The target is a 6-carboxy-5,6,7,8-tetrahydropterin synthase from Verrucomicrobiota, or possibly one domain of it.

Target sequence: MRMNFSAAHRLHVRSFSEEKNAALFGRCNNSRGHGHLYVTEATMGGTYDERTGILYDFKALRDAMGESLRPWRDRHLDLETDDFRETPSTGENIVRALWPKIDNRLNHQLVRLRLWETPNNRFTLRRT

The site lay along an exposed strand near the end of the target's chain, together with a neighboring helix. The starting point was a 92-residue minibinder.

Starting design: GFILEVRMNLNDLLGDRPDERDRDAELIARALESTLEEVKERHGLEISINVGYEPSEDDPDSIDVFLDAVSDDGELESLVAEIFRAALASFQ

A model of the two together, with the target as the first chain:
């Protein structure tokens, strides 16, 4: 299931110098922030058992994603959310922060979470 | 544990002919891998890194470069992923 959200962020690691941050993050280290239209995709684990025929609850998945993303919508991730006060709002850290928010609402049935920061940049987190 | 994949489209960085596109993708992927291995070696990072390239799932005429990173330390995966992205951006 895919869901979009808009947010601003600044990529910055507090333990790095300003020069190292600028070299690593470039335009995304702009002190005023940088905006994206993120696309998220969540995939629940198949609970399909040929003996039981368990079905996905797509409403539960949609609601879990929507409620998890609500605090981030139209916000500056680093300035207006607790999730990125001490953690840079990189694409990979966004998926890593989002995972438990969705997974806890899905009885730990989340198996894959994807984020597009741009159409060309994808981050995927999978449980092993 | 987790597997982190970072995947980025190379479309605007490659030549126009099929043989040029494949050669260019290989050069970029090897440069990215070399950069990441140098960082890993210099700082003694305990992380598995795989850098490759392949046709995009959504557009077989375009090529994606990808990083697969596995560590017990998610901060190491994130650091390596950011260096990968920064190194790729330097080609643009």
């Amino acid at each position: 299931m895919r869901m979009n959200f808009s947010a601003a962020h600044r990529l910055h690691v507090r333990s790095f110098s300003e020069e190292k941050n600028a070299a690593l993050f470039g335009r995304c280290n702009n002190s005023r922030g940088h905006g994206h239209l993120y696309v998220t995709e969540a995939t629940m684990g198949g609970t399909y058992d040929e003996r039981t025929g368990i079905l996905y609850d797509f409403k539960a998945l949609r609601d879990a994603m929507g409620e998890s993303l609500r605090p981030w919508r139209d916000r500056h991730l680093d300035l207006e959310t607790d999730d990125f006060r001490e953690t840079p709002s990189t694409g990979e850290n966004i998926v890593r922060a989002l995972w438990p928010k969705i997974d806890n609402r899905l009885n730990h049935q989340l198996v894959r979470l994807r984020l597009w920061e741009t159409p060309n940049n994808r981050f995927t987190l999978r449980r092993t | 544990g987790f597997i982190l994949e970072v995947r980025m489209n190379l479309n605007d960085l490659l030549g126009d002919r099929p043989d040029e596109r494949d050669r260019d993708a290989e050069l970029i992927a090897r440069a990215l891998e070399s950069t990441l291995e140098e960082v890993k070696e210099r700082h003694g990072l305990e992380i598995s890194i795989n850098v490759g390239y392949e046709p995009s799932e959504d557009d077989p005429d375009s090529i994606d470069v990808f990083l697969d990173a596995v560590s017990d330390d998610g901060e190491l995966e994130s650091l390596v992923a950011e260096i990968f992205r920064a190194a790729l951006a330097s080609f643009q």

The binder's first strand paired with the target through backbone hydrogen bonds running from target Asn120 to Thr128. Its second helix lay against target Glu92, Asn93 and Arg96 and reached across to Leu24. Each round made one change to the incumbent, the best design up to that point. All structures and binding outcomes here came from a predictive model, not from measurement.

## Round 1: Glu82Leu

Binder Glu82, in the second helix, rested against target Thr90 and Glu92, bringing like charges close together. With leucine in its place, the design ranked better and became the incumbent. Leu82 packed against target Leu24 and Phe25. The change probably both relieved the repulsion and gave those nonpolar residues a suitable partner.

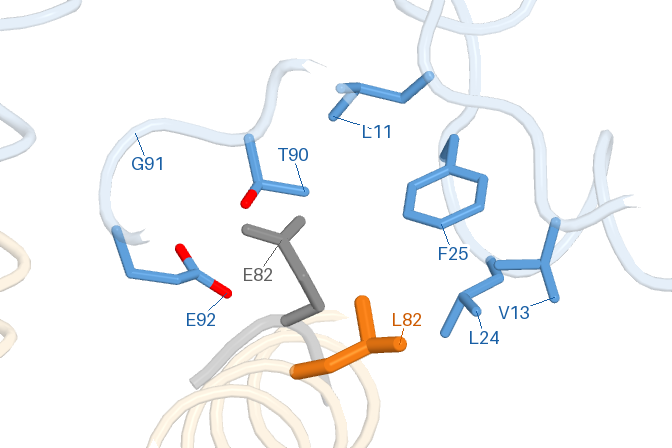
Glu82Leu near target Leu24, Phe25, Thr90 and Glu92, with the old side chain in gray, the new one in orange and target residues in blue. Only one of the repeated predictions is pictured each time, with dashes for its possible hydrogen bonds; the text counts only contacts that most of the models share.

## Round 2: Phe2Leu

Near the start of the binder's first strand, Phe2 lay against target Trp99, Leu125 and Arg127. Swapping it for leucine left the ranking about the same, and the incumbent stayed. Leu2 touched the same residues, and binder Leu4 picked up target Leu125. An aromatic ring seemed dispensable here.

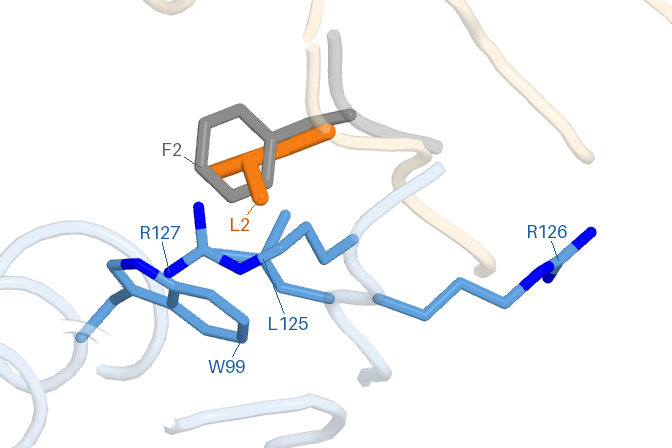
Phe2Leu beside target Trp99, Leu125 and Arg127.

## Round 3: Leu82Tyr

Tyrosine replaced binder Leu82, which had been touching target Leu24 and Phe25. The design ranked worse. Tyr82 kept those partners, reached target Leu11 and Thr90, and hydrogen-bonded to the backbone of Phe25 and, through its own backbone, to Glu92. However, binder Arg85 lost a salt bridge to target Glu92, and binder Ala86 left target Leu24. The larger ring may have unsettled the helix, outweighing its added contacts.

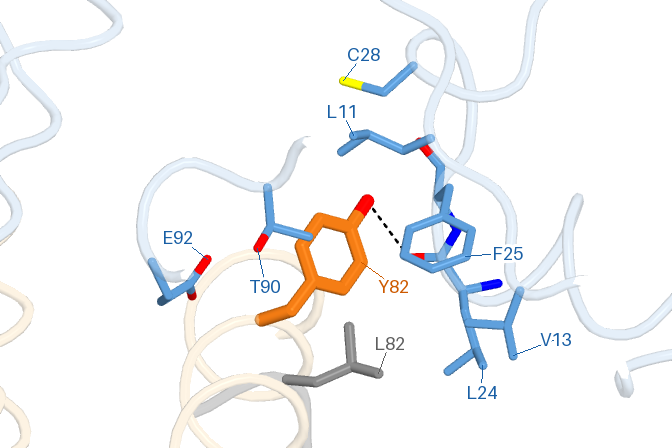
Leu82Tyr among target Leu11, Leu24, Phe25, Thr90 and Glu92.

## Round 4: Glu57Arg

Glu57, on a binder loop, formed a salt bridge with target Arg122. Reversing its charge gave a design that ranked worse. Arg57 found no lasting partner on the target, so the likely cost was a lost attraction, perhaps with some repulsion from Arg122 as well.

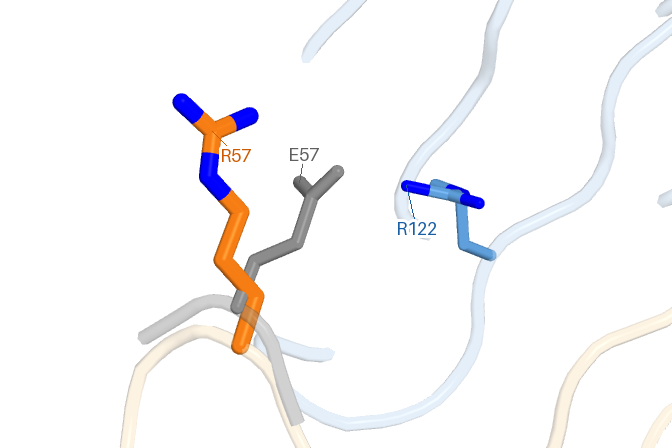
Glu57Arg near target Arg122.

## Round 5: Ile3Tyr

Binder Ile3, in the first strand, made a backbone hydrogen bond with target Arg126 and packed against both Arg126 and Thr128. The tyrosine version ranked worse. It preserved the interactions with Arg126 but no longer touched Thr128. Isoleucine's compact, branched shape may simply have fitted this end of the sheet more closely.

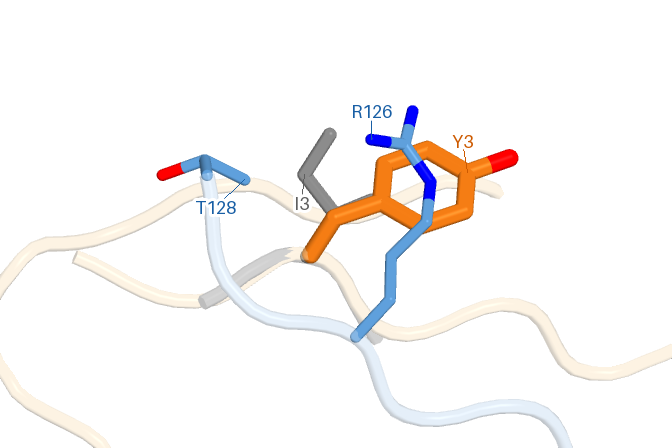
Ile3Tyr alongside target Arg126 and Thr128.

## Round 6: Arg7His

Further along that strand, binder Arg7 paired backbones with target Arg122, and their positively charged side chains lay together. Histidine made no real difference to the ranking and was not kept. His7 retained the pairing and packing and added a hydrogen bond to Arg122. Meanwhile, binder Glu5 switched its salt bridge from target Arg122 to Arg126, and binder Glu57 gained one with target Arg114. The surrounding charges seemed to rearrange without net benefit.

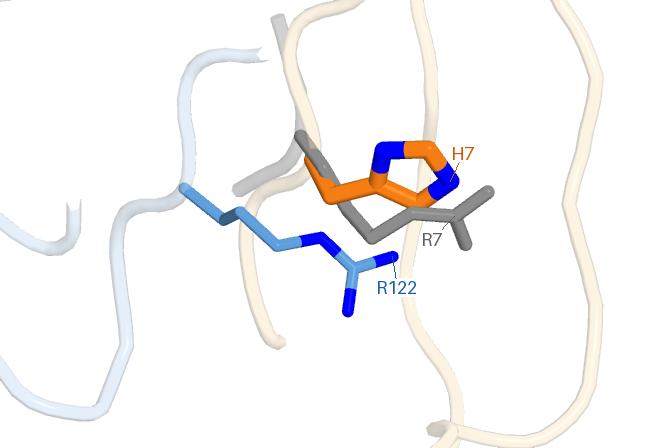
Arg7His next to target Arg122.

## Round 7: Leu4Lys

Binder Leu4 pointed from the first strand toward the target helix, where it packed against Glu92. With lysine there, the design ranked far worse. The model could not place the binder reliably, leaving no new contacts to interpret. Lysine might look like a natural partner for a glutamate, but this position probably needed a nonpolar side chain.

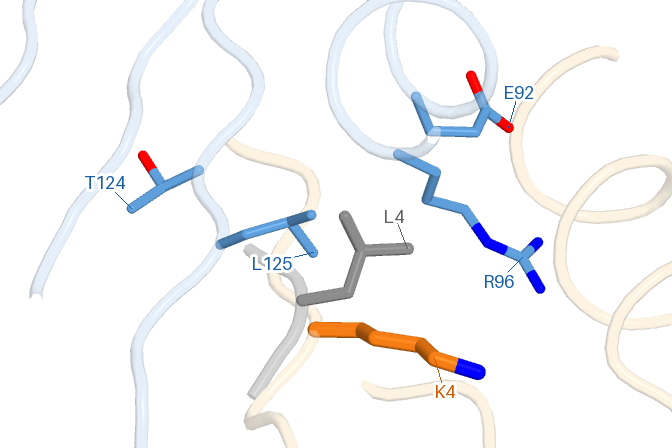
Leu4Lys with target Glu92, Arg96, Thr124 and Leu125.

## Round 8: Ser78Val

Ser78, in the binder's second helix, hydrogen-bonded to target Asn93. The valine variant ranked far better and took over as the incumbent, carrying Leu82 with it.

Val78 gave up the hydrogen bond and packed against target Glu92. Binder Val6 also came to rest on Glu92, while Leu82 shifted from target Phe25 toward Thr90. Binder Glu77 lost its salt bridge to target Arg96, and Ala86 its contact with target Leu24. A glutamate has a nonpolar stem beneath its charged tip, and closer packing around that stem plausibly repaid these losses.

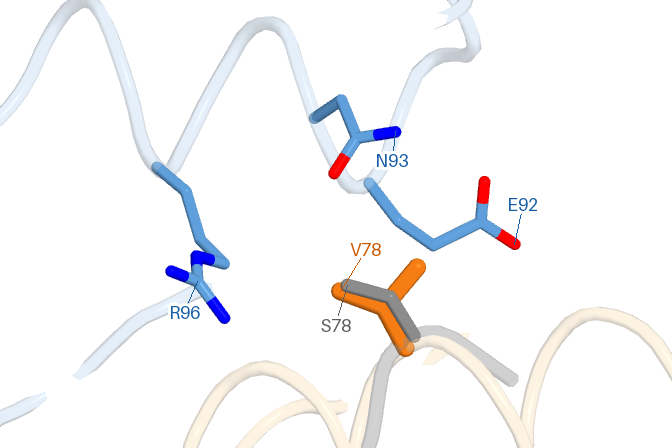
Ser78Val facing target Glu92, Asn93 and Arg96.

## Round 9: Gly74Met

Gly74, earlier in the same binder helix, only grazed target Arg96. Putting methionine there made the design rank worse. Met74 reached target Arg96, Trp99 and Leu125, and binder Glu75 gained packing and a salt bridge with Arg96. But binder Leu4 and Val6 both came away from target Glu92, suggesting that added bulk at the edge had loosened the center of the interface.

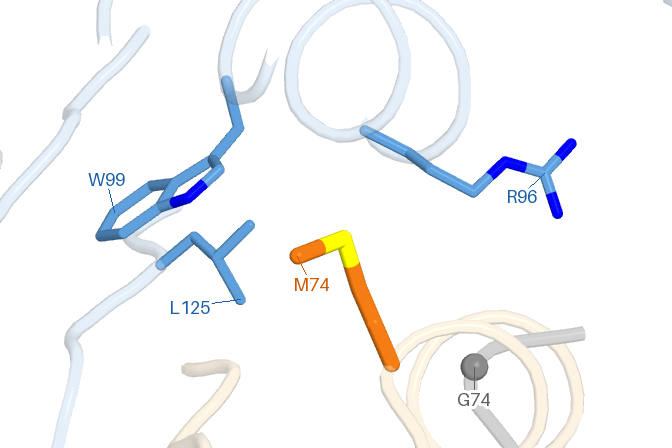
Gly74Met near target Arg96, Trp99 and Leu125.

## Round 10: Arg7Asp

Binder Arg7, still lying against the like-charged target Arg122, was changed to aspartate. The result ranked about level with the incumbent, which remained in place. Asp7 kept the backbone pairing and formed a salt bridge with Arg122. Binder Glu5 again moved from target Arg122 to Arg126, Glu57 gained target Arg114, and Asp58 hydrogen-bonded to target Trp116, while Val6 lost target Glu92. Since positive, neutral and negative residues fared alike, position 7 probably contributed mainly through its backbone.

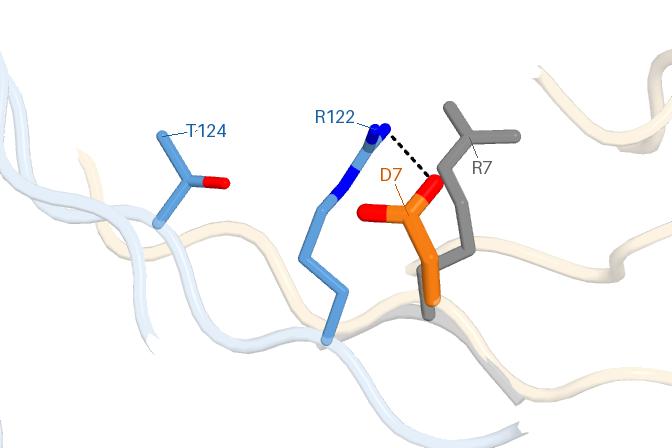
Arg7Asp beside target Arg122 and Thr124.

## Round 11: Leu67Val

Leu67 sat in the binder's third strand and made no sustained contact with the target. Shortening it to valine left the ranking essentially unchanged, and leucine was retained. Val67 did not engage the target either, and the binder's fold apparently tolerated the smaller side chain.

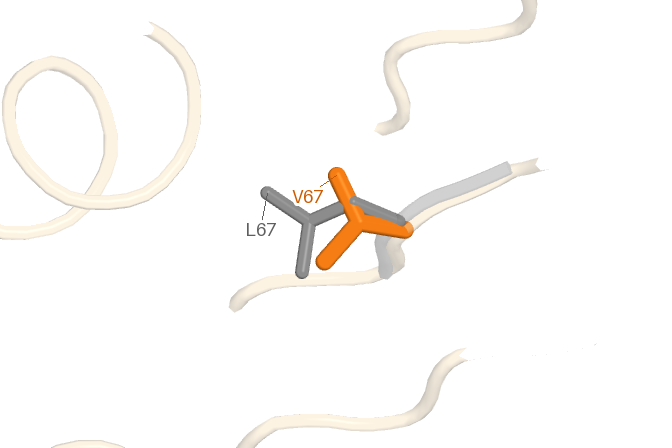
Leu67Val, with no target residue close enough to be drawn.

## Round 12: Met8Tyr

Toward the end of the binder's first strand, Met8 packed against target Asn121. Tyrosine in this position ranked far worse. Tyr8 still touched Asn121, so the contacts did not explain the drop. One possibility is that a broad, rigid ring could not fit where flexible methionine had.

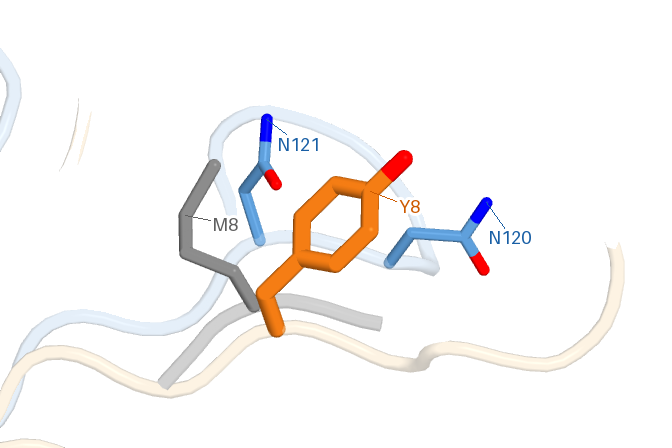
Met8Tyr by target Asn120 and Asn121.

## Round 13: Met8Ala

The same binder methionine, resting on target Asn121, was next trimmed to alanine. This design ranked worse than the incumbent. Ala8 merely brushed target Asn120 and Asn121, probably leaving space unfilled. Together with the tyrosine result, this suggested a preference for a side chain of about methionine's size and shape.

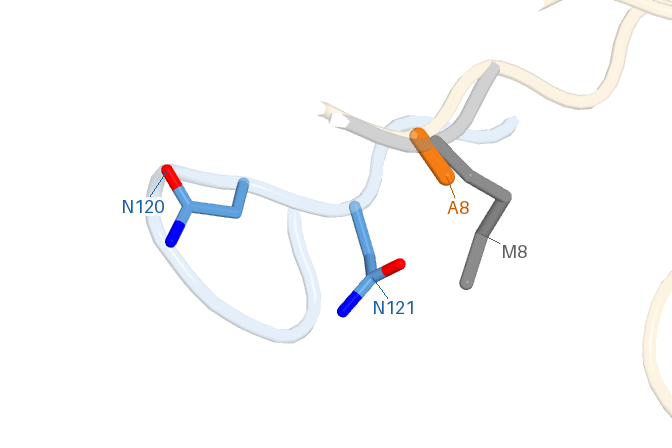
Met8Ala by target Asn120 and Asn121.

## Round 14: Leu82Ile

Binder Leu82, which now packed against target Thr90, was exchanged for its isomer isoleucine. The ranking got worse. Ile82 touched target Leu24 instead of Thr90. Isoleucine branches closer to the backbone and suits helices less well, so shape seemed to matter here as well as nonpolar character.

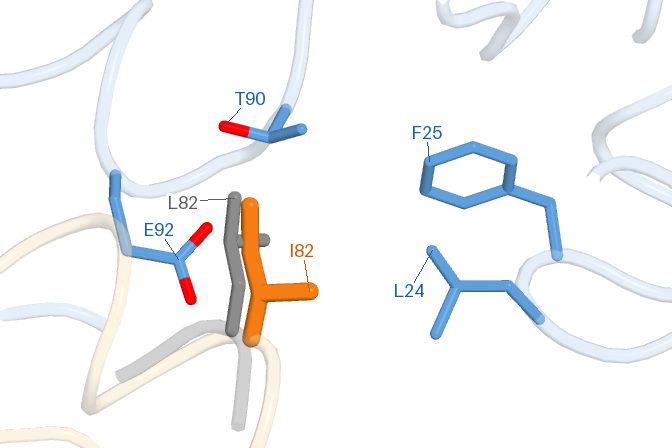
Leu82Ile among target Leu24, Phe25, Thr90 and Glu92.

## Round 15: Glu75Gln

Glu75, in the binder's second helix, had only marginal contact with target Arg96. Its uncharged counterpart, glutamine, ranked far worse. Gln75 touched Arg96 just as lightly, so direct contacts offered no explanation. The negative charge may have attracted Arg96 from a distance or helped stabilize the binder's own helix.

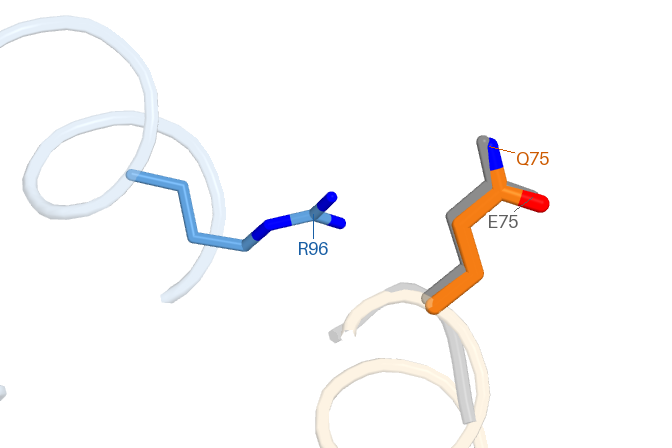
Glu75Gln near target Arg96.

## Round 16: Ala89Glu

Ala89, near the far end of that binder helix, had no regular partner on the target. Changing it to glutamate produced a design that ranked worse. Glu89 made no stable contact either, and the cause remained unclear.

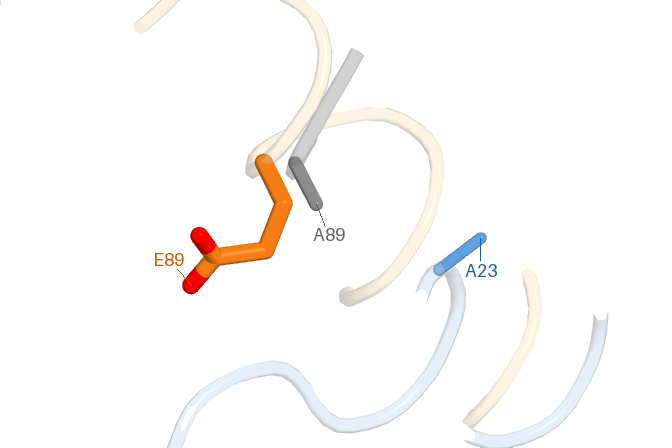
Ala89Glu near target Ala23.

## Round 17: Glu75Arg

Binder Glu75, just within reach of target Arg96, was this time given the opposite charge. The arginine variant ranked far worse. Arg75 lacked any persistent contact with the target. Repulsion from Arg96 could have contributed, but neutral glutamine had also cost a great deal, making loss of the negative charge the likelier shared cause.

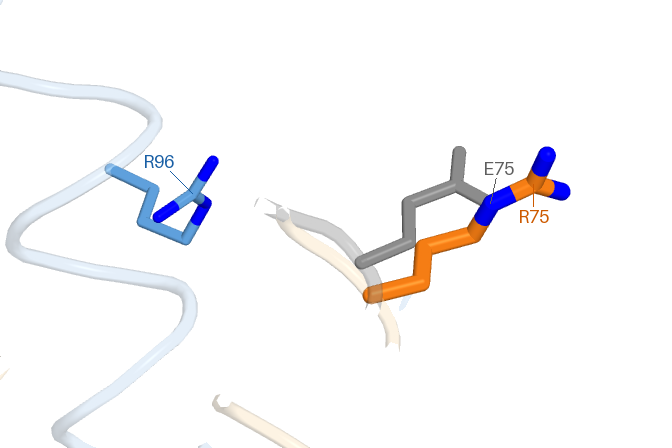
Glu75Arg near target Arg96.

## Round 18: Phe2Trp

Tryptophan replaced binder Phe2, which lay on target Trp99, Leu125 and Arg127. The two designs ranked about equally, so phenylalanine stayed. Trp2 kept those contacts and added target Arg126, while binder Leu82 lost target Thr90. The patch appeared to accept hydrophobic side chains of quite different sizes without rewarding extra bulk.

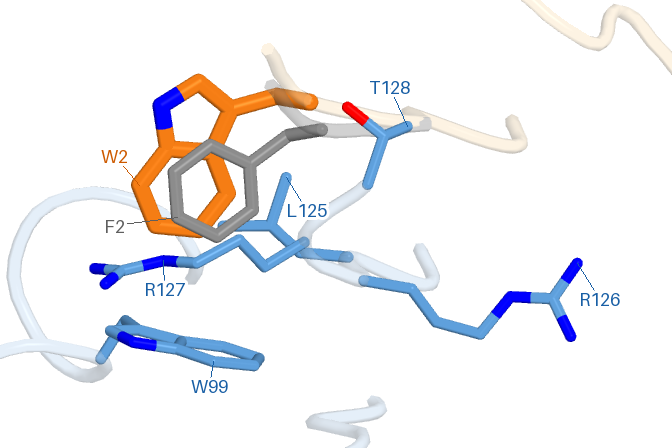
Phe2Trp against target Trp99, Leu125, Arg126 and Arg127.

## Round 19: Leu4Asn

Binder Leu4, by now packed against target Glu92 and Leu125, was changed to asparagine. The design ranked far worse. As with lysine, the model found no dependable arrangement for the complex. A charged and a neutral polar residue had now had the same effect, which pointed to the loss of leucine's hydrophobic packing as the cause.

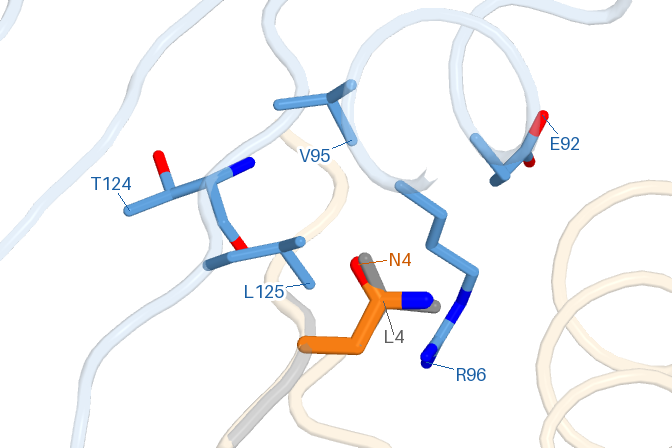
Leu4Asn among target Glu92, Val95, Arg96 and Leu125.

## The final design

The best design overall was the incumbent from round 8, carrying Glu82Leu and Ser78Val. It ranked far better than the starting design, and its interface was predicted with confidence.

Final design: GFILEVRMNLNDLLGDRPDERDRDAELIARALESTLEEVKERHGLEISINVGYEPSEDDPDSIDVFLDAVSDDGELEVLVALIFRAALASFQ

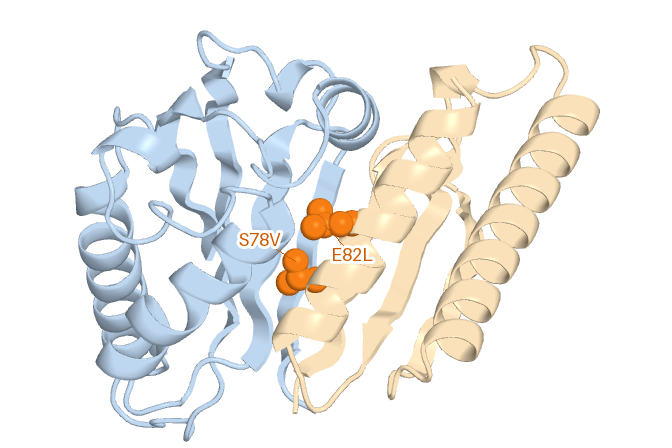
The whole final complex, with the target in pale blue, the binder in pale orange and the changed side chains, Val78 and Leu82, as orange spheres.

## What this target wants from a binder

The predictions favored a binder strand paired with the target from Asn120 to Thr128, backed by nonpolar packing around target Glu92. Binder Leu4, Val6, Val78 and Ala81 all rested on that glutamate, with Arg85 supplying a salt bridge. Leucine at binder position 82, beside target Thr90, was preferred to glutamate, tyrosine or isoleucine.

Along the binder strand, the model favored leucine at position 4, isoleucine at 3 and methionine at 8. Position 2 accepted each large hydrophobic residue tried, and position 7 was indifferent to charge. Elsewhere it preferred glutamate at binder position 57, opposite target Arg122, and at 75, near target Arg96.

The changes to avoid, by these predictions, were above all a polar residue at binder position 4, tyrosine at 8 and loss of the negative charge at 75. Methionine at 74 and glutamate at 89 also ranked worse. Larger side chains that added contacts brought no predicted gain when existing contacts were lost in exchange.